The target was the hydrogenase maturation factor HypA from unclassified Spirochaetota.

Target sequence: MMRVFQPDRQFTEFTMHELSLAMSVREIVEDAAKQNGAKKVNEVNIIVGEFSSVSSDALEFAMDVAKKGSVFEEAKINIKTTKTILLCSQCNQETAMKDYIFKCGACESASVKIVSGDRMYVDSIDIEN

Starting antibody Fv, numbered sequentially along each chain: VH: EVQLVESGGGLVQPGGSLRLSCVASGFTFSKNEMNWVRQAPGKGLEWLSYINRPANRIYYADSVKGRFTISRDNAKNSMYLQMNSLRAEDTAVYYCVRGLNGYPSSSSKEKQVSWGQGTLVTVSS VL: DIVMTQSPLSLPVTPGEPASISCRSSQSLQIEDFNFLDWYLQKPGQSPQLLIYLASDRASGVPDRFSGSGSGTDFTLKISRVEAEDVGVYYCMQSFSPPTFGQGTRLEIK

Structure prediction before any mutation:
């Protein structure tokens, strides 16, 4: 099997960000399918945190591109967005970030930090052996 | 109705600074990626800067990198361009642009791009 | 940067006749079956408006007399029958990397 690298193709972190991520997802799914002896992948479940650098709409389009010719070409792609959870150091409450505003939802203090919802990852795949 | 309204343009001397504002309405501003594009008088379009929804991915054209700073305030439905060390070649109409570089939705198949009416910046002694 | 080159730069057209504008990129804009090329129209005194995206997809509200084609590095915008309202400057733009625009093609009624 020959691996084809396209050195003239430029993956930038600008517009093609989600396509680069979708190609990485493809590698993850293909590796997982191989490790588990899968004949077919029925579903790919992806989590996208609200504060990740990933647009879920753009990733949806990019996954349609990336799945062509793969073991998961006919798979259902499920992208779930998750809220970003902020921990307030003033009142110790955890609240969901709203509209990308870094304030506690309970006391409106700006003394908050992110505890979850800032990553994108493959959650699971559903395979047939 | 989608509207993008730029303001803050004007006459400034070389080496000076200006801050442009763009106020959005008619769509959910916090869910949209935003851009600045300029057009020198009688010339073509030049992309300048991009900012994603959470403002954790920001890019600049080489021509303005280090001099211009993009930012956004989602609570105010606003985007800004801080322009420092201005030069005569920065003379242009500056456009606030929604979406320019985004993918279409896989479900709707539509790409949404909206442009403001522009604000004129003139850099002259 | 990806250089976008348009031809012609000036395009006088008789109303009712077809028009064609060429756009070439210094690098391929194609990934799989997708070509990351947009066309914009800037009418006199107005801001640009999207006509075509992904090389061949018409934006909402754009008449079907506008069509885009091409792949890789060579792209074409066609207007099957030019109307007076089509006057303006047409720009191609690549959305593959940080955007760059062609020089513009000024379409005028003669």

All structures and outcomes were computed predictions, and none was measured experimentally.

## Design 1

With light-chain I31N and E32D, the design scored far below the starting antibody, which remained the template. In CDR-L1, I31 had grazed target M16, L19 and V65, and E32 had rested against V65. Short polar side chains may have suited this hydrophobic patch poorly, but no reliable pose emerged to show it.

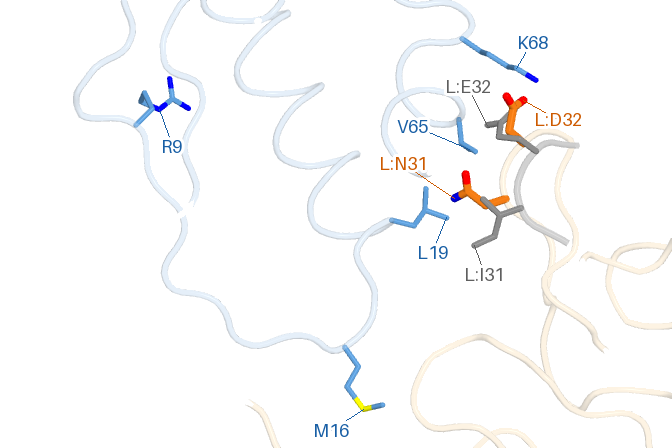
Light-chain I31N and E32D near target M16, L19 and V65, with old side chains gray, new ones orange and target residues blue. The close-ups each come from a single predicted structure, whose polar contacts are dashed; the description keeps to bonds found in a majority of the models.

## Design 2

Heavy-chain N56D and R57Y lowered predicted affinity sharply. In CDR-H2, N56 had hydrogen-bonded to the backbone of target F51, and R57 to target H17 and the E13 and F14 backbone. The changes removed hydrogen-bond donors and made the loop more negative, a plausible cost, although the new pose was too uncertain to interpret.

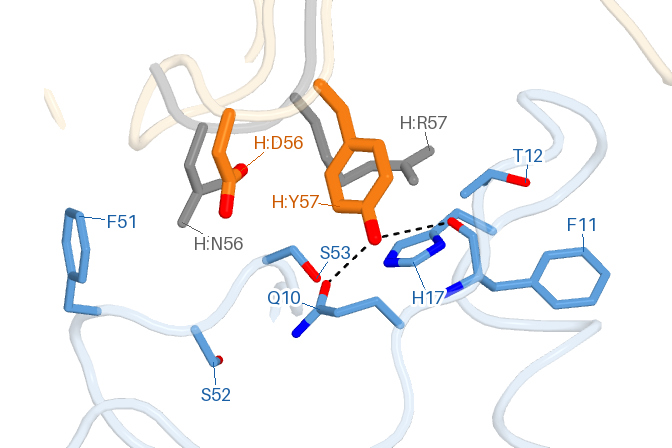
Heavy-chain N56D and R57Y near target H17, F51 and S53.

## Design 3

Heavy-chain S30F and S105Y were predicted to improve binding, and this design became the template. In CDR-H1, F30 gave up the serine's hydrogen bond to target D99 but lay against both D99 and Y100, suggesting a useful aromatic contact. Neither residue at CDR-H3 position 105 touched the target consistently, though the gain could not be assigned to one change.

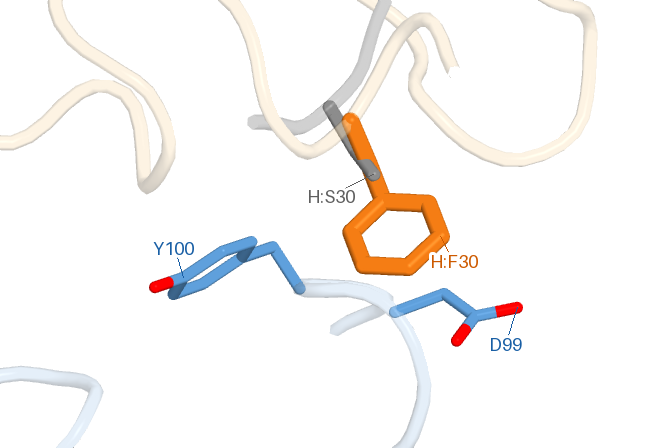
Heavy-chain S30F beside target D99 and Y100.

## Design 4

Predicted affinity rose with light-chain D33E and S97D, and both were carried forward. Position 33 had no stable contact before or after, while D97 in CDR-L3 lay near the like charge of target E18, so local contacts did not explain the gain. The pose shifted, losing several contacts with target F14 but adding a hydrogen bond from heavy-chain Y103 to target E18 and a salt bridge from light-chain E32 to target K68.

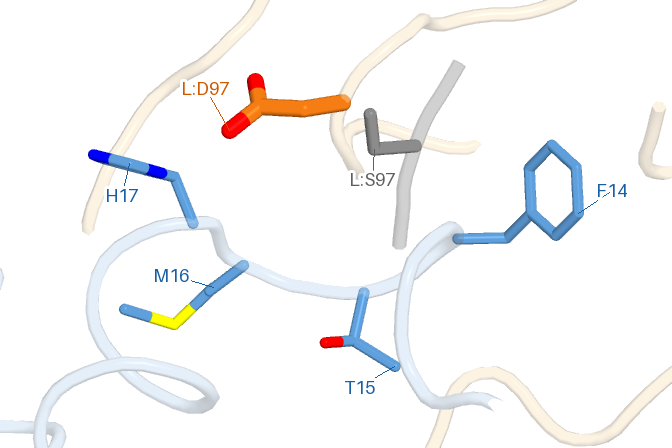
Light-chain S97D near target F14, T15, M16 and H17.

## Design 5

The design with heavy-chain Y103F and Y105H scored below the template. F103 met target L19, A58 and F61 but lacked the hydroxyl that had bonded to E18. Y105 had by then settled against target F61, whereas the smaller histidine only brushed D57. The pose also moved, breaking the salt bridge to target K68.

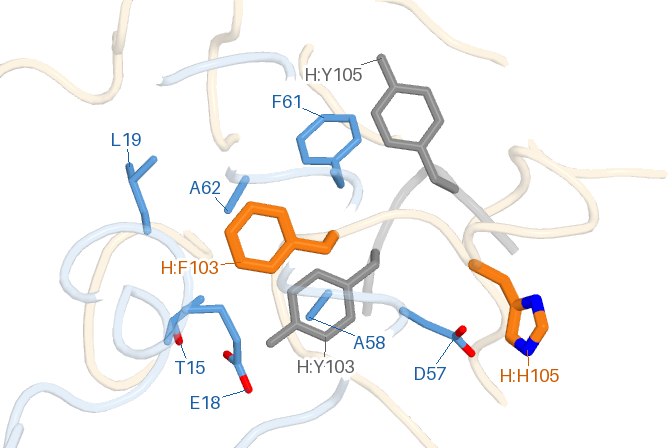
Heavy-chain Y103F and Y105H near target E18, D57, A58 and F61.

## Design 6

Heavy-chain S107K with light-chain E32M left predicted affinity about the same, and the template was retained. Position 107 made no lasting contact as either residue. M32 lost the salt bridge to target K68 but lay along D64, V65 and K68, so nonpolar contact may have compensated for the charge pair.

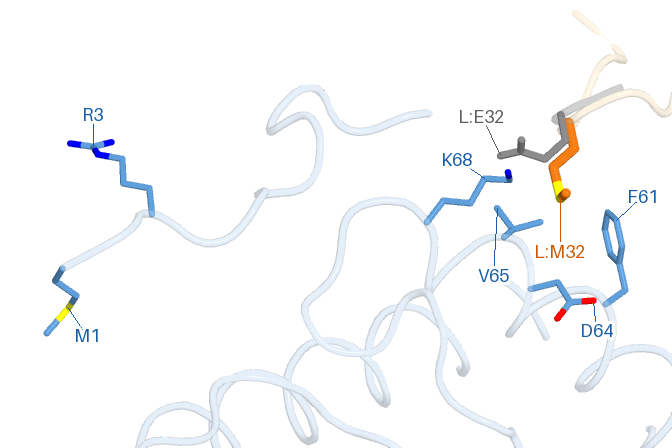
Light-chain E32M near target D64, V65 and K68.

## Design 7

Predicted affinity fell with heavy-chain N56L and light-chain L29I. L56 covered target F51, S52 and S53 but could not reproduce the asparagine's hydrogen bond to the F51 backbone, which probably mattered. Light-chain position 29 stayed clear of the interface. Elsewhere, contacts with target M16 and E18 were lost.

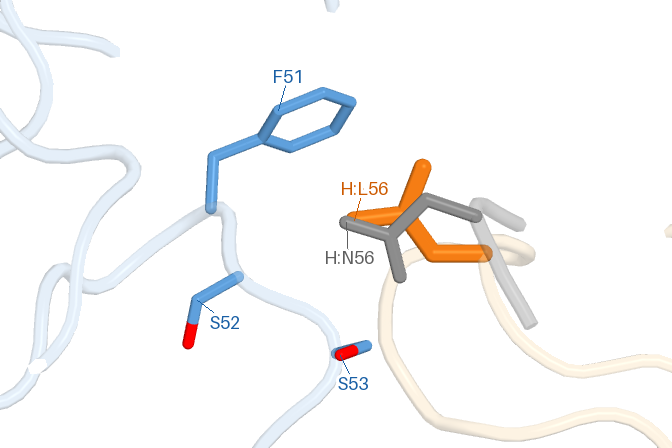
Heavy-chain N56L beside target F51, S52 and S53.

## Design 8

Combining heavy-chain P54W with light-chain E32M gave a design predicted to bind much worse. P54 had fitted against target F51 and Y100. Tryptophan reached further and hydrogen-bonded to target Y100 and the E50 backbone, but the pose shifted and heavy-chain N56 lost its backbone bond. M32 made the same contacts as in design 6, where it was tolerated, implicating the bulky tryptophan.

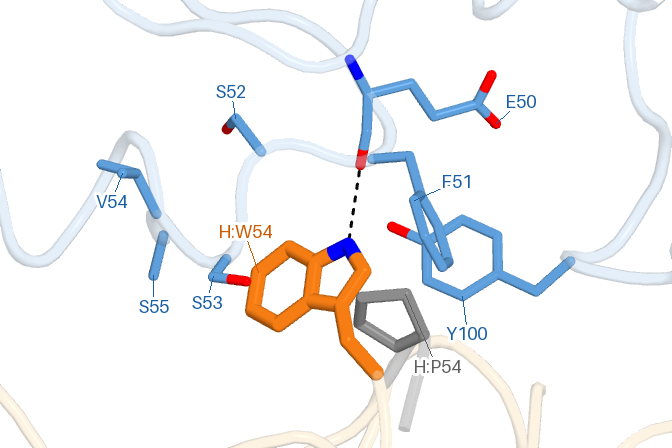
Heavy-chain P54W among target E50, F51, S53, V54 and Y100.

## Design 9

Heavy-chain A55G with light-chain E32M scored above the template and replaced it. M32 kept the contact with target V65 but lost K68, while heavy-chain Y105 gained a hydrogen bond to target D64. Neither alanine nor glycine at position 55 engaged the target. Comparison with design 6 suggested that glycine helped, perhaps by easing the CDR-H2 turn, but it was never tested alone.

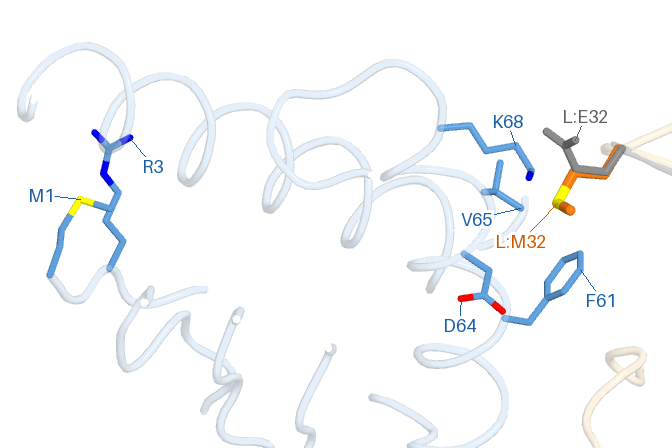
Light-chain E32M near target F61, D64, V65 and K68.

## Design 10

A large drop in predicted affinity followed heavy-chain Y103V and light-chain F34L. V103 touched target A58 and F61 instead of M16 and A58, and L34 added target V65 to the existing F61 contact. Removing two rings probably reshaped the fit, as the pose moved and heavy-chain R57 lost the salt bridge to target E18 and the bond to the S53 backbone that it held in the template.

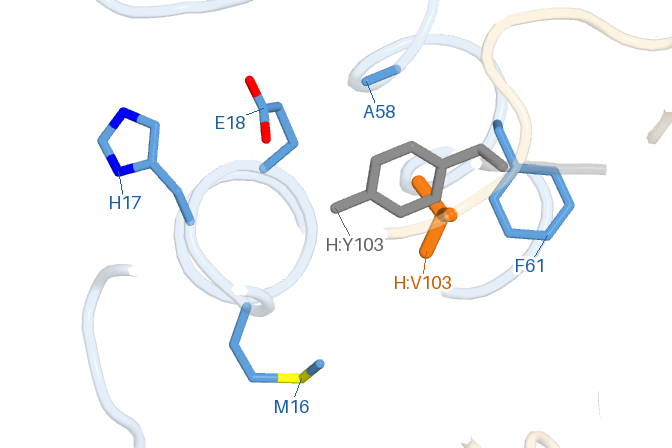
Heavy-chain Y103V near target M16, A58 and F61.

## Design 11

Heavy-chain S106D and light-chain P98A put the design far below the template. S106 had grazed target D57, whereas D106 made no stable contact, and A98 only brushed target F14, which the proline had not. These contacts explained little. Repulsion from the acidic target surface or a looser CDR-L3 may have caused the accompanying shift in pose.

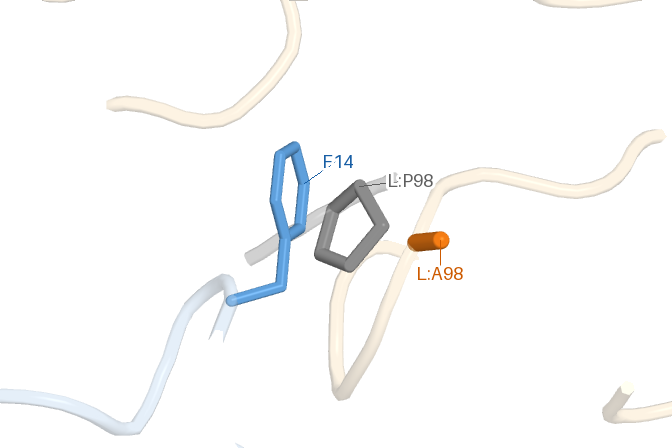
Light-chain P98A near target F14.

## Design 12

With heavy-chain Y105L and light-chain F34W, the antibody was predicted to bind worse. Y105 had lain across target E60, F61 and D64 and hydrogen-bonded to D64, and leucine kept none of these contacts. W34 reached target V65 as well as F61, but this apparently did not compensate.

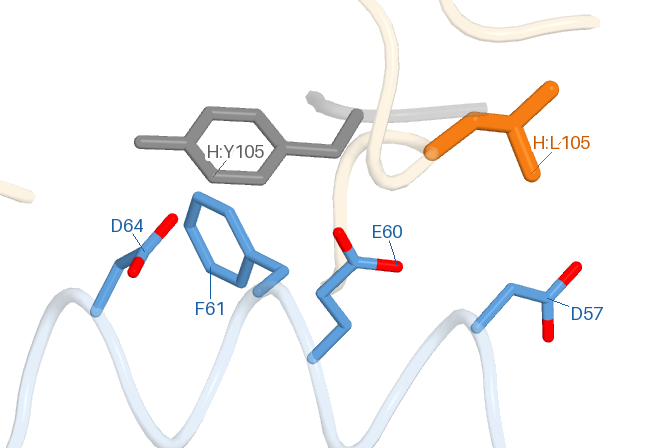
Heavy-chain Y105L near target E60, F61 and D64.

## Design 13

Predicted affinity fell steeply with heavy-chain R53I and light-chain P98I. Isoleucine preserved the arginine's contact with target Y100, and I98 just reached target M16. However, the pose shifted, and heavy-chain R57 again lost its bonds to target E18 and S53. Losing a positive charge near an acidic surface, or the proline's rigidity, could have been responsible.

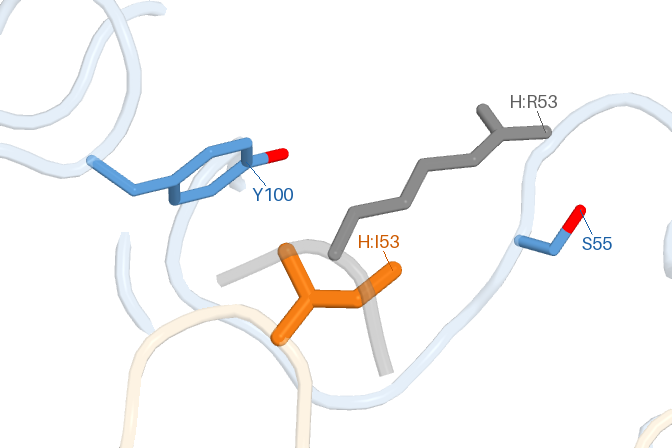
Heavy-chain R53I near target S55 and Y100.

## Design 14

The pair heavy-chain F30N and light-chain M32Y scored far below the template. N30 hydrogen-bonded to the backbone of target D99 but lost Y100, consistent with a preference for a ring there. Y32 met target K68 instead of V65, and heavy-chain Y105 lost its hold on target E60 and D64.

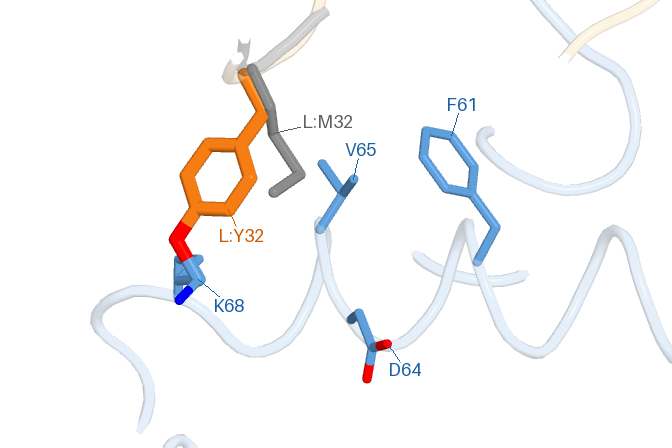
Light-chain M32Y near target D64, V65 and K68.

## Design 15

Heavy-chain Y103F and Y105H, applied to the current template, were again predicted to weaken binding. F103 touched target T15, A58 and F61 but left M16. H105 only skimmed target D57 and E60, giving up F61 and the hydrogen bond to D64. Y103 had no bond to target E18 in this template, so the lost Y105 contacts seemed the likelier cause.

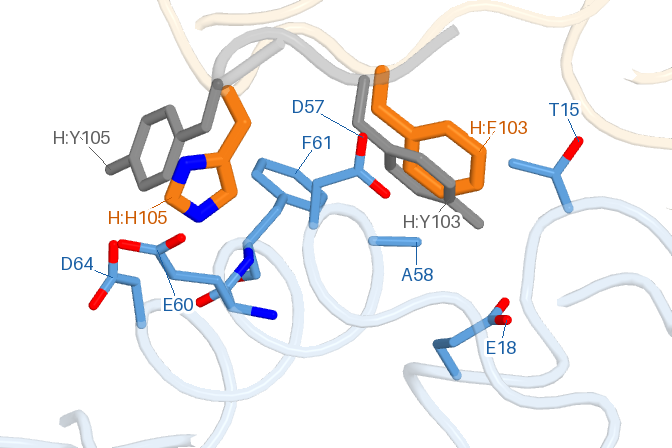
Heavy-chain Y103F and Y105H near target T15, A58, E60, F61 and D64.

## Final design and target preferences

Design 9 was the best overall, with a confidently modelled interface and predicted binding far better than that of the starting antibody. It carried heavy-chain S30F, A55G and S105Y and light-chain E32M, D33E and S97D.

Final sequence: VH: EVQLVESGGGLVQPGGSLRLSCVASGFTFFKNEMNWVRQAPGKGLEWLSYINRPGNRIYYADSVKGRFTISRDNAKNSMYLQMNSLRAEDTAVYYCVRGLNGYPYSSSKEKQVSWGQGTLVTVSS VL: DIVMTQSPLSLPVTPGEPASISCRSSQSLQIMEFNFLDWYLQKPGQSPQLLIYLASDRASGVPDRFSGSGSGTDFTLKISRVEAEDVGVYYCMQSFDPPTFGQGTRLEIK

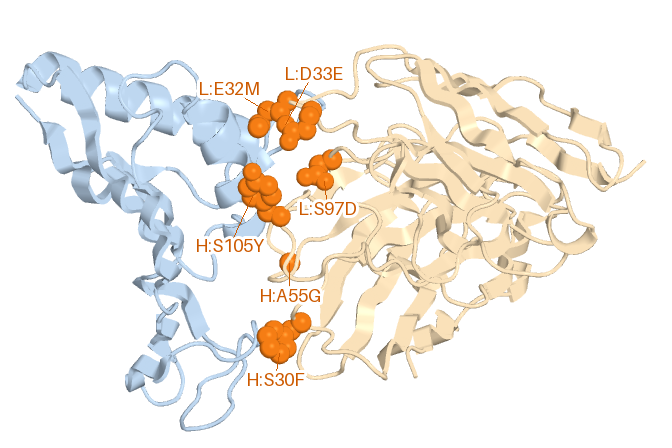
The final complex, with the target pale blue, the antibody pale orange and side chains that differ from the start as orange spheres.

Because changes came in pairs, preferences at single positions remained inferences. The predictions favored aromatic and nonpolar cover of target F61 and V65, supplied by heavy-chain P104 and Y105 and light-chain I31, M32, F34 and F36. Tyrosine suited heavy-chain position 105, offering both a ring and a hydrogen bond to target D64, and position 103, against target M16 and A58.

Around target F51 and Y100, they favored a ring at heavy-chain position 30, compact P54 and G55, and an amide at 56 to bond with the target backbone. They also favored retaining heavy-chain R53 against target Y100 and R57 paired with target E18.

The predictions disfavored bulk at heavy-chain position 54, smaller side chains in place of the CDR-H3 tyrosines, short polar residues at light-chain positions 31 and 32, added acids at heavy-chain positions 56 and 106, and replacement of light-chain P98. Extra local contacts often accompanied lower predicted affinity when established interactions elsewhere were lost.